Biochemist: What is the target, and where does the binder sit?

Structural biologist: It is NosL, a bacterial accessory protein of nitrous oxide reductase. A nanobody is modelled against a patch of loops, helix and strand that mixes aromatic, aliphatic and acidic side chains. All structures and outcomes here are computed, and none has been tested experimentally.

Biochemist: The target sequence is: MKYLKIVLALLLLATFADAADDPARKKPGPKDKCPVCGMFVAKYRDFVASVVFKDGSPAFFDGVKDLMKYYFEPAKYHPDKTTADIAAIYVTDYYTLKLIDGRQAYYVVGSDVYGPMGRELIPFAEEKAAKEFLKDHKGKSLLKFSEITPALLGTLD

The starting nanobody is: EVQLVESGGGLVQPGGSLRLSCAASGFTFDSYIMSWVRQAPGKGLEWIGRITLSGYAYYNPSLKSLVTISRDNSKNTLYLQMNSLRAEDTATYYCARIPPGRPRALDIWGQGTTVTVSS

Predicted structure:
Amino acid sequence: MKYLKIVLALLLLATFADAADDPARKKPGPKDKCPVCGMFVAKYRDFVASVVFKDGSPAFFDGVKDLMKYYFEPAKYHPDKTTADIAAIYVTDYYTLKLIDGRQAYYVVGSDVYGPMGRELIPFAEEKAAKEFLKDHKGKSLLKFSEITPALLGTLD
Amino acid sequence: EVQLVESGGGLVQPGGSLRLSCAASGFTFDSYIMSWVRQAPGKGLEWIGRITLSGYAYYNPSLKSLVTISRDNSKNTLYLQMNSLRAEDTATYYCARIPPGRPRALDIWGQGTTVTVSS
């Protein structure tokens, strides 16, 4: 049998600009990878989360779960970083789609809404919205940032 | 077959009001976040707002004073109330469905209903 199949490989090259003025609050570019899972974050903007370090540089994550894994152990992923180096945390409100302060957000855990990496913490700016989502989506618990623990993250895997 | 069908468009005077309806069929309507979007002639899509399963609505801030989104889950119907209409509100208005876990996505669209605001 005489079949010739030609497989074309597309190599997408994107330039990364390491400019001193790259603002940490901007959205992830096409080359930004989650330091925890290695996925390109721009493909998963629905759950995008970020930290901004004291030097103004960002790290981007495809969801709150991976941001929190990083937050508890930054040196595991970036040996020169500590949790004390983190100046700000941003997460994406599920209903408004806006970036919000991750330290002030409300998180629903155990809902029927999955993120890119499966089970996820679903963030909201307002407690009323989080309570509505908890009810609408069969959530197990509603947490503040300070109530998220490494043990909790283990239950999301 | 999953369908969304908008109705209630037409010609309206400046300052007038109009209520659009979107009839849903072929899926469990009360399990989906629903959305309204519009497209003015020669312009891109503009998000109007979205409404949760329980009927809490979130709006584009630039339109918040002009529109109210509601739903009647017993009738599988989504509504858009528009007040104090102006010429720039002339557009085709679409209802759309938002899939769980992808809140930026609109996976099912209606054909649209045209609203013309003109004296």

Numbering runs sequentially along each chain, not by an antibody scheme. The first trial changes the binder's Arg104 to Val, in CDR3. What happens?

Structural biologist: Arg104 lies against the target's Arg45, Asp46 and Leu97. It forms a salt bridge and a backbone hydrogen bond with Asp46, and also bonds to Leu97's backbone. With valine, predicted affinity decreases sharply. No reliable pose emerges, perhaps because valine's side chain offers no polar interaction in exchange.

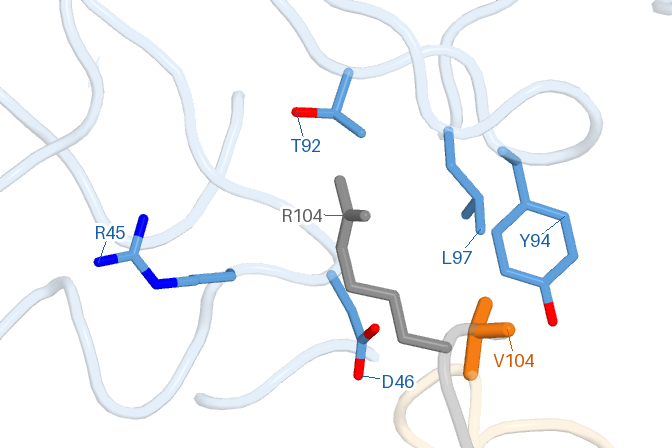
Arg104 to Val on the earlier pose, with the old side chain gray, the new one orange, and target residues including Arg45, Asp46 and Leu97 blue. Each close-up shows one of several predicted models, with close polar atoms joined by dashes; a bond that most other predictions lack is treated as absent in the text.

Biochemist: What about Tyr58 to Ile, in the binder's CDR2?

Structural biologist: Tyr58 rests on the target's Tyr95 and Thr96. Computed binding goes down steeply, and the binder's placement becomes uncertain. Isoleucine probably cannot cover the surface that the flat ring does.

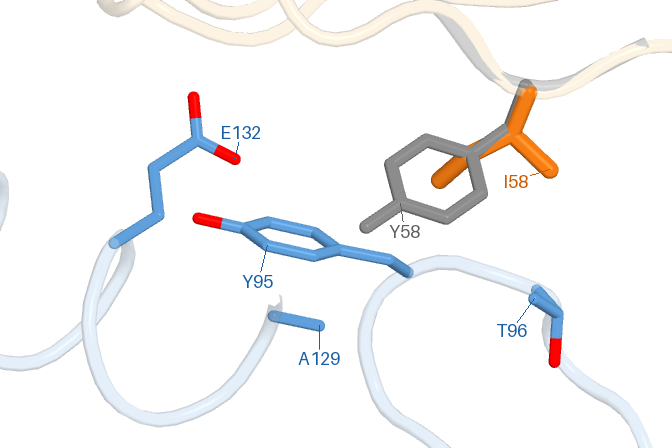
Tyr58 to Ile on the earlier pose, near target Tyr95 and Thr96.

Biochemist: And Arg104 to Lys?

Structural biologist: This replaces the arginine at target Asp46 and Leu97 with another cation. It is computed to be strongly unfavorable, with no dependable pose. Charge alone seems insufficient, and hydrogen-bond geometry may matter more.

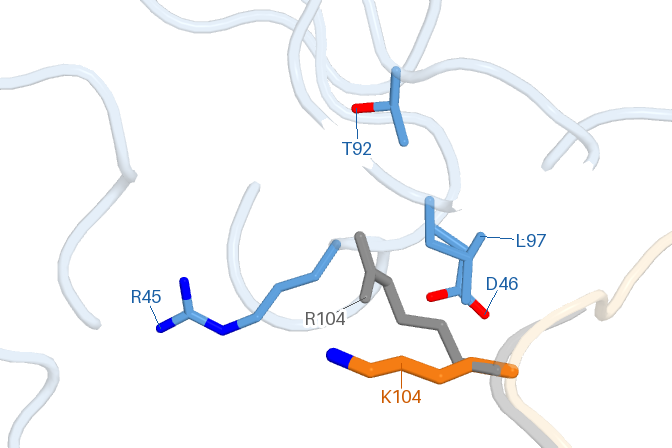
Arg104 to Lys beside target Arg45, Asp46 and Leu97.

Biochemist: How does Arg104 to Ile fare?

Structural biologist: Exchanging that same salt-bridging arginine for isoleucine is predicted to diminish binding greatly. The complex is again poorly defined. Like valine, isoleucine is branched and nonpolar, plausibly a poor neighbor for target Asp46.

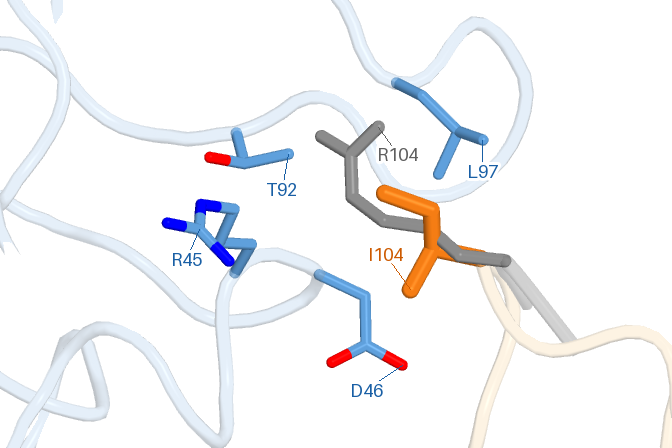
Arg104 to Ile with target Arg45, Asp46 and Leu97.

Biochemist: What does Arg50 to Ile do in CDR2?

Structural biologist: The binder's Arg50 leans on target Leu97. Predicted affinity decreases by a wide margin. There is no trustworthy pose to explain why, but simply offering the leucine a hydrophobic partner appears inadequate.

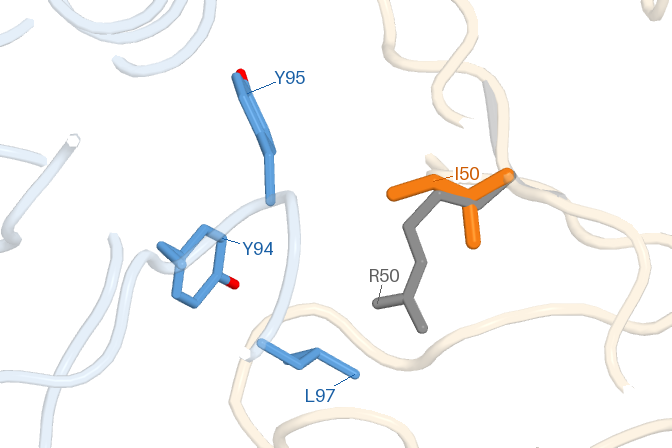
Arg50 to Ile on the earlier pose, near target Tyr94, Tyr95 and Leu97.

Biochemist: And Tyr58 to Gln?

Structural biologist: The ring against target Tyr95 and Thr96 becomes a flexible amide. This is computed to be highly unfavorable and leaves the docking unresolved. Since neither isoleucine nor glutamine stands in for it, the aromatic ring likely matters.

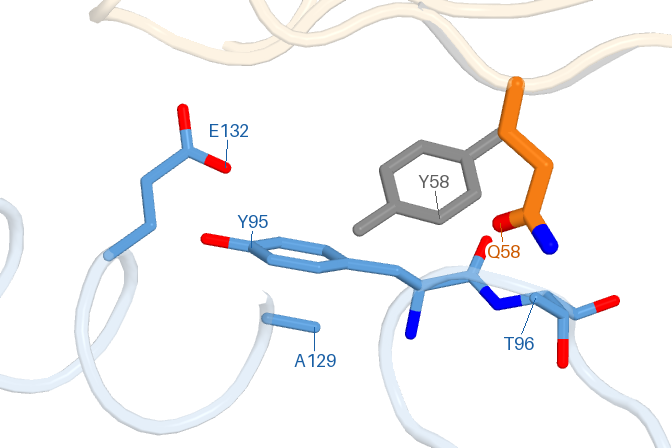
Tyr58 to Gln on the earlier pose, beside target Tyr95 and Thr96.

Biochemist: What about Pro100 to Ile, in CDR3?

Structural biologist: Pro100 only grazes target Tyr94. Computed binding goes down drastically, with no convincing pose. So light a contact cannot explain that, though proline may hold the loop in shape. The starting design remains the current lead.

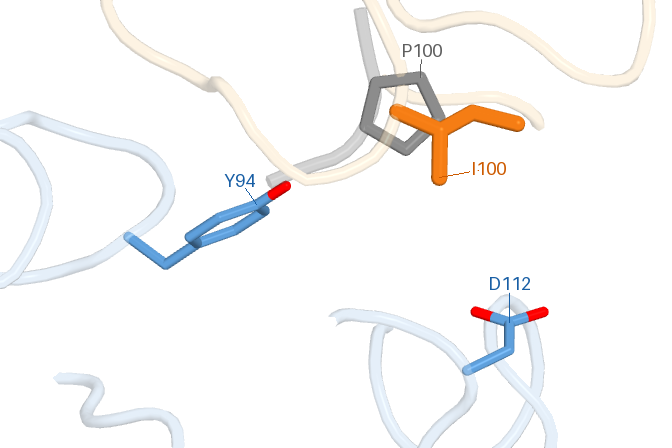
Pro100 to Ile on the earlier pose, with target Tyr94 and Asp112.

Biochemist: How does Arg104 to Ser fare?

Structural biologist: It removes the arginine's salt bridge to target Asp46 and its contacts with Arg45 and Leu97. Predicted affinity increases, and this becomes the current lead. Ser104 keeps the backbone hydrogen bond to Asp46 and also bonds to it through the hydroxyl. The binder shifts, and its Arg50 eases off Leu97. A small hydrogen-bond donor may fit here in a way that valine, isoleucine and the long lysine cannot.

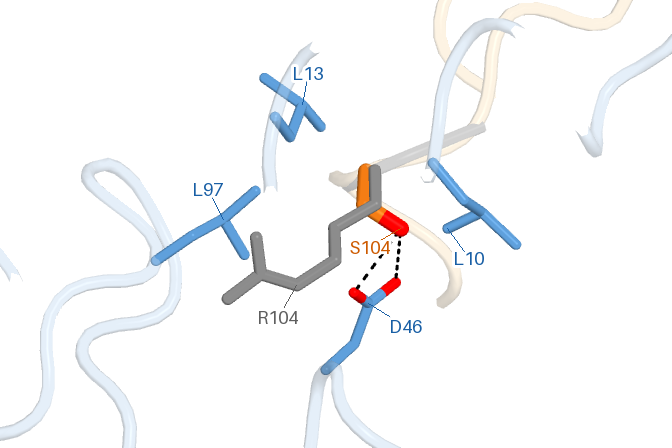
Arg104 to Ser, with the old binder laid onto the new pose near target Asp46 and Leu97.

Biochemist: With Ser104 in place, what does Gly101 to Asn do?

Structural biologist: Gly101, in CDR3, hydrogen-bonds through its backbone to target Tyr94. The substitution is predicted to boost binding and is carried forward. Asn101 lies against target Tyr114 and bonds to its backbone. The pose adjusts, so the binder's Pro100 takes up a backbone bond to Tyr94, its Arg102 forms a salt bridge with Asp46, and its Pro103 reaches Phe47. The gain may therefore come from the whole loop.

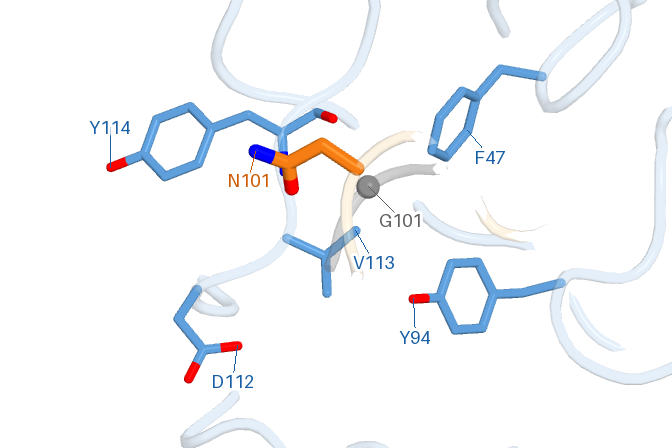
Gly101 to Asn among target Phe47, Tyr94 and Tyr114.

Biochemist: And Pro103 to Glu?

Structural biologist: Pro103 nestles among the target's Asp46, Phe47, Tyr94 and Leu97. Against the current lead, computed binding goes down severely, and no clear pose remains. A carboxylate would probably be unwelcome in a largely hydrophobic niche beside an aspartate, and proline's rigidity is lost too.

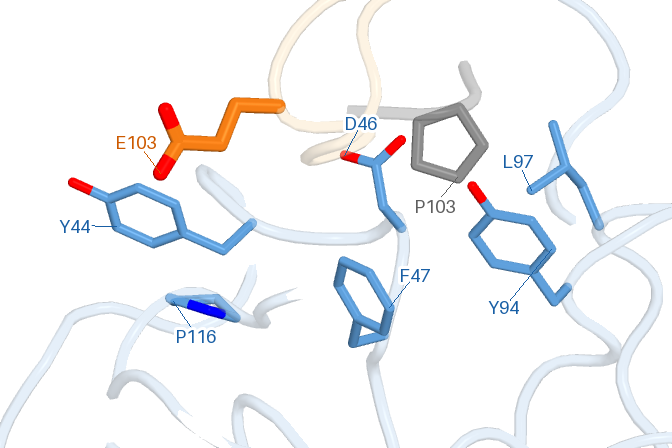
Pro103 to Glu on the earlier pose, among target Asp46, Phe47, Tyr94 and Leu97.

Biochemist: What happens with Leu53 to Pro, in CDR2?

Structural biologist: Leu53 touches Asp136 and His137 on a target helix. Proline is computed to be very unfavorable. It retains the Asp136 contact but loses His137, presumably through shorter reach, and it may also strain the loop.

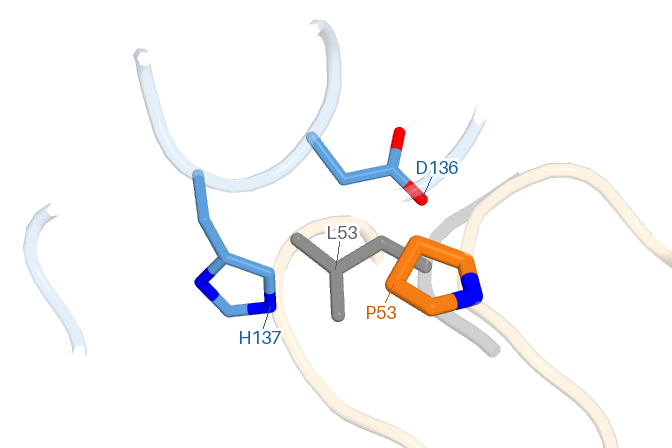
Leu53 to Pro beside target Asp136 and His137.

Biochemist: What about Asn101 to Phe?

Structural biologist: Asn101 both touches target Tyr114 and hydrogen-bonds to its backbone. Predicted affinity decreases, so asparagine stays. Phenylalanine contacts target Val113 and Tyr114 but lacks that bond, and as the binder moves, its Arg102 loses the salt bridge to Asp46. Added hydrophobic contact apparently does not repay those polar losses.

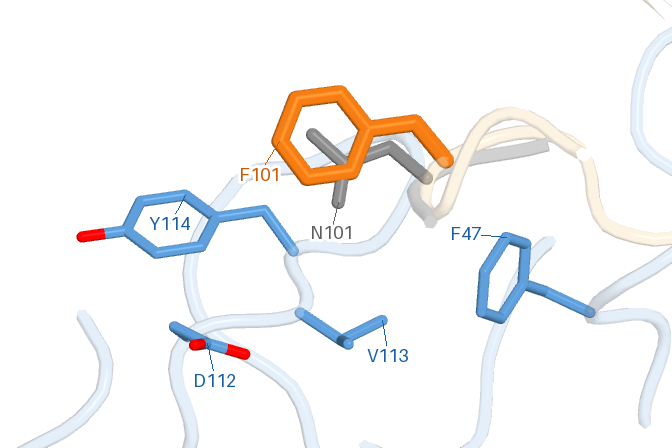
Asn101 to Phe near target Val113 and Tyr114.

Biochemist: And Ile33 to Met, in CDR1?

Structural biologist: Ile33 sits against target Tyr95. Computed binding goes up, and Met33 joins the current lead. It touches both Tyr94 and Tyr95, likely because its longer, unbranched side chain can extend across the pair.

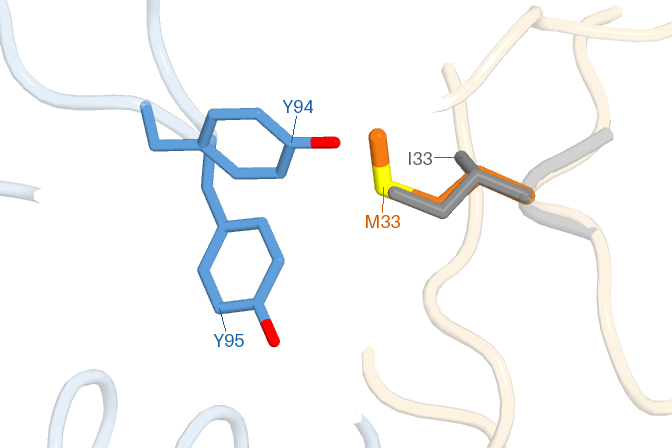
Ile33 to Met with target Tyr94 and Tyr95.

Biochemist: How does Pro103 to Phe fare?

Structural biologist: An aromatic ring replaces the proline amid target Asp46, Phe47, Tyr94 and Leu97. That is predicted to diminish binding dramatically, and the binder cannot be placed with confidence. Taken with the glutamate result, this suggests that the niche needs proline's compact shape or backbone constraint.

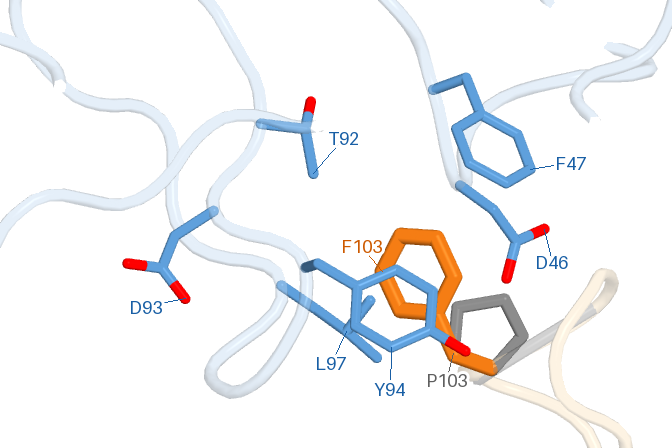
Pro103 to Phe on the earlier pose, among target Asp46, Phe47, Tyr94 and Leu97.

Biochemist: What does Arg50 to Ala do?

Structural biologist: In the current lead, Arg50 only brushes target Tyr94, Tyr95 and Leu97. The substitution is computed to be unfavorable. Ala50 makes no consistent target contact, the pose moves, and the binder's Met33 loses Tyr94. Arginine may help indirectly by supporting its neighbors, which would also fit the isoleucine result.

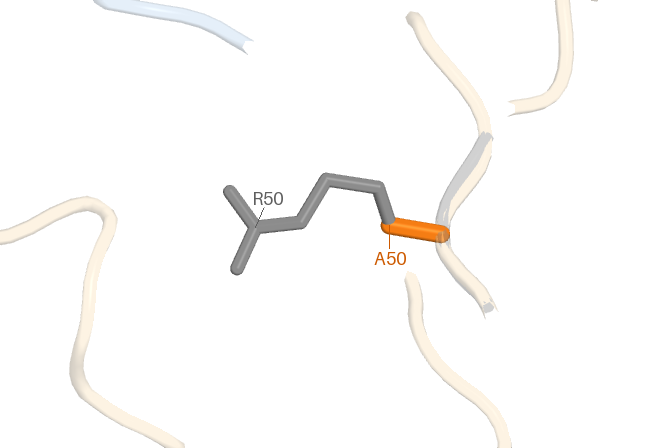
Arg50 to Ala, with the old binder laid onto the new pose and no target residue close enough to draw.

Biochemist: Which design ranks highest overall?

Structural biologist: The one combining Arg104 to Ser, Gly101 to Asn and Ile33 to Met, whose predicted binding is far better than the starting design's. Its sequence is: EVQLVESGGGLVQPGGSLRLSCAASGFTFDSYMMSWVRQAPGKGLEWIGRITLSGYAYYNPSLKSLVTISRDNSKNTLYLQMNSLRAEDTATYYCARIPPNRPSALDIWGQGTTVTVSS

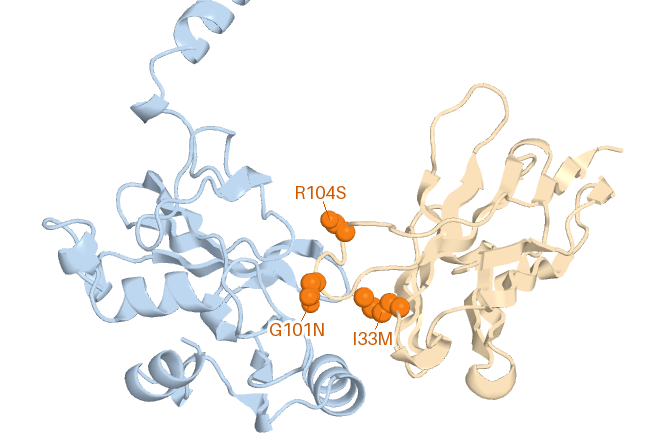
The final complex, with the target pale blue, the binder pale orange, and binder Met33, Asn101 and Ser104 as orange spheres.

Biochemist: So what does this target want from a binder?

Structural biologist: The predictions favor close packing around the target's Tyr94 and Tyr95, with methionine at binder position 33, an aromatic ring at 58, and proline at 103, which also meets Phe47 and Leu97. They favor polar partners around that core: Ser104 and Arg102 for target Asp46, and Asn101 for the backbone of target Tyr114.

Along the target helix, the binder's Leu53 covers Asp136 and His137. Its Thr52 and Ser54 hydrogen-bond to Glu132, and Ser54 also to Asp136, though no trial varies those two residues or Arg102.

The predictions argue against branched hydrophobic residues or lysine at 104, phenylalanine at 101, acid or bulk at 103, and proline at 53. They also favor keeping the binder's Pro100 and Arg50, since both are costly to replace even when they hardly touch the target.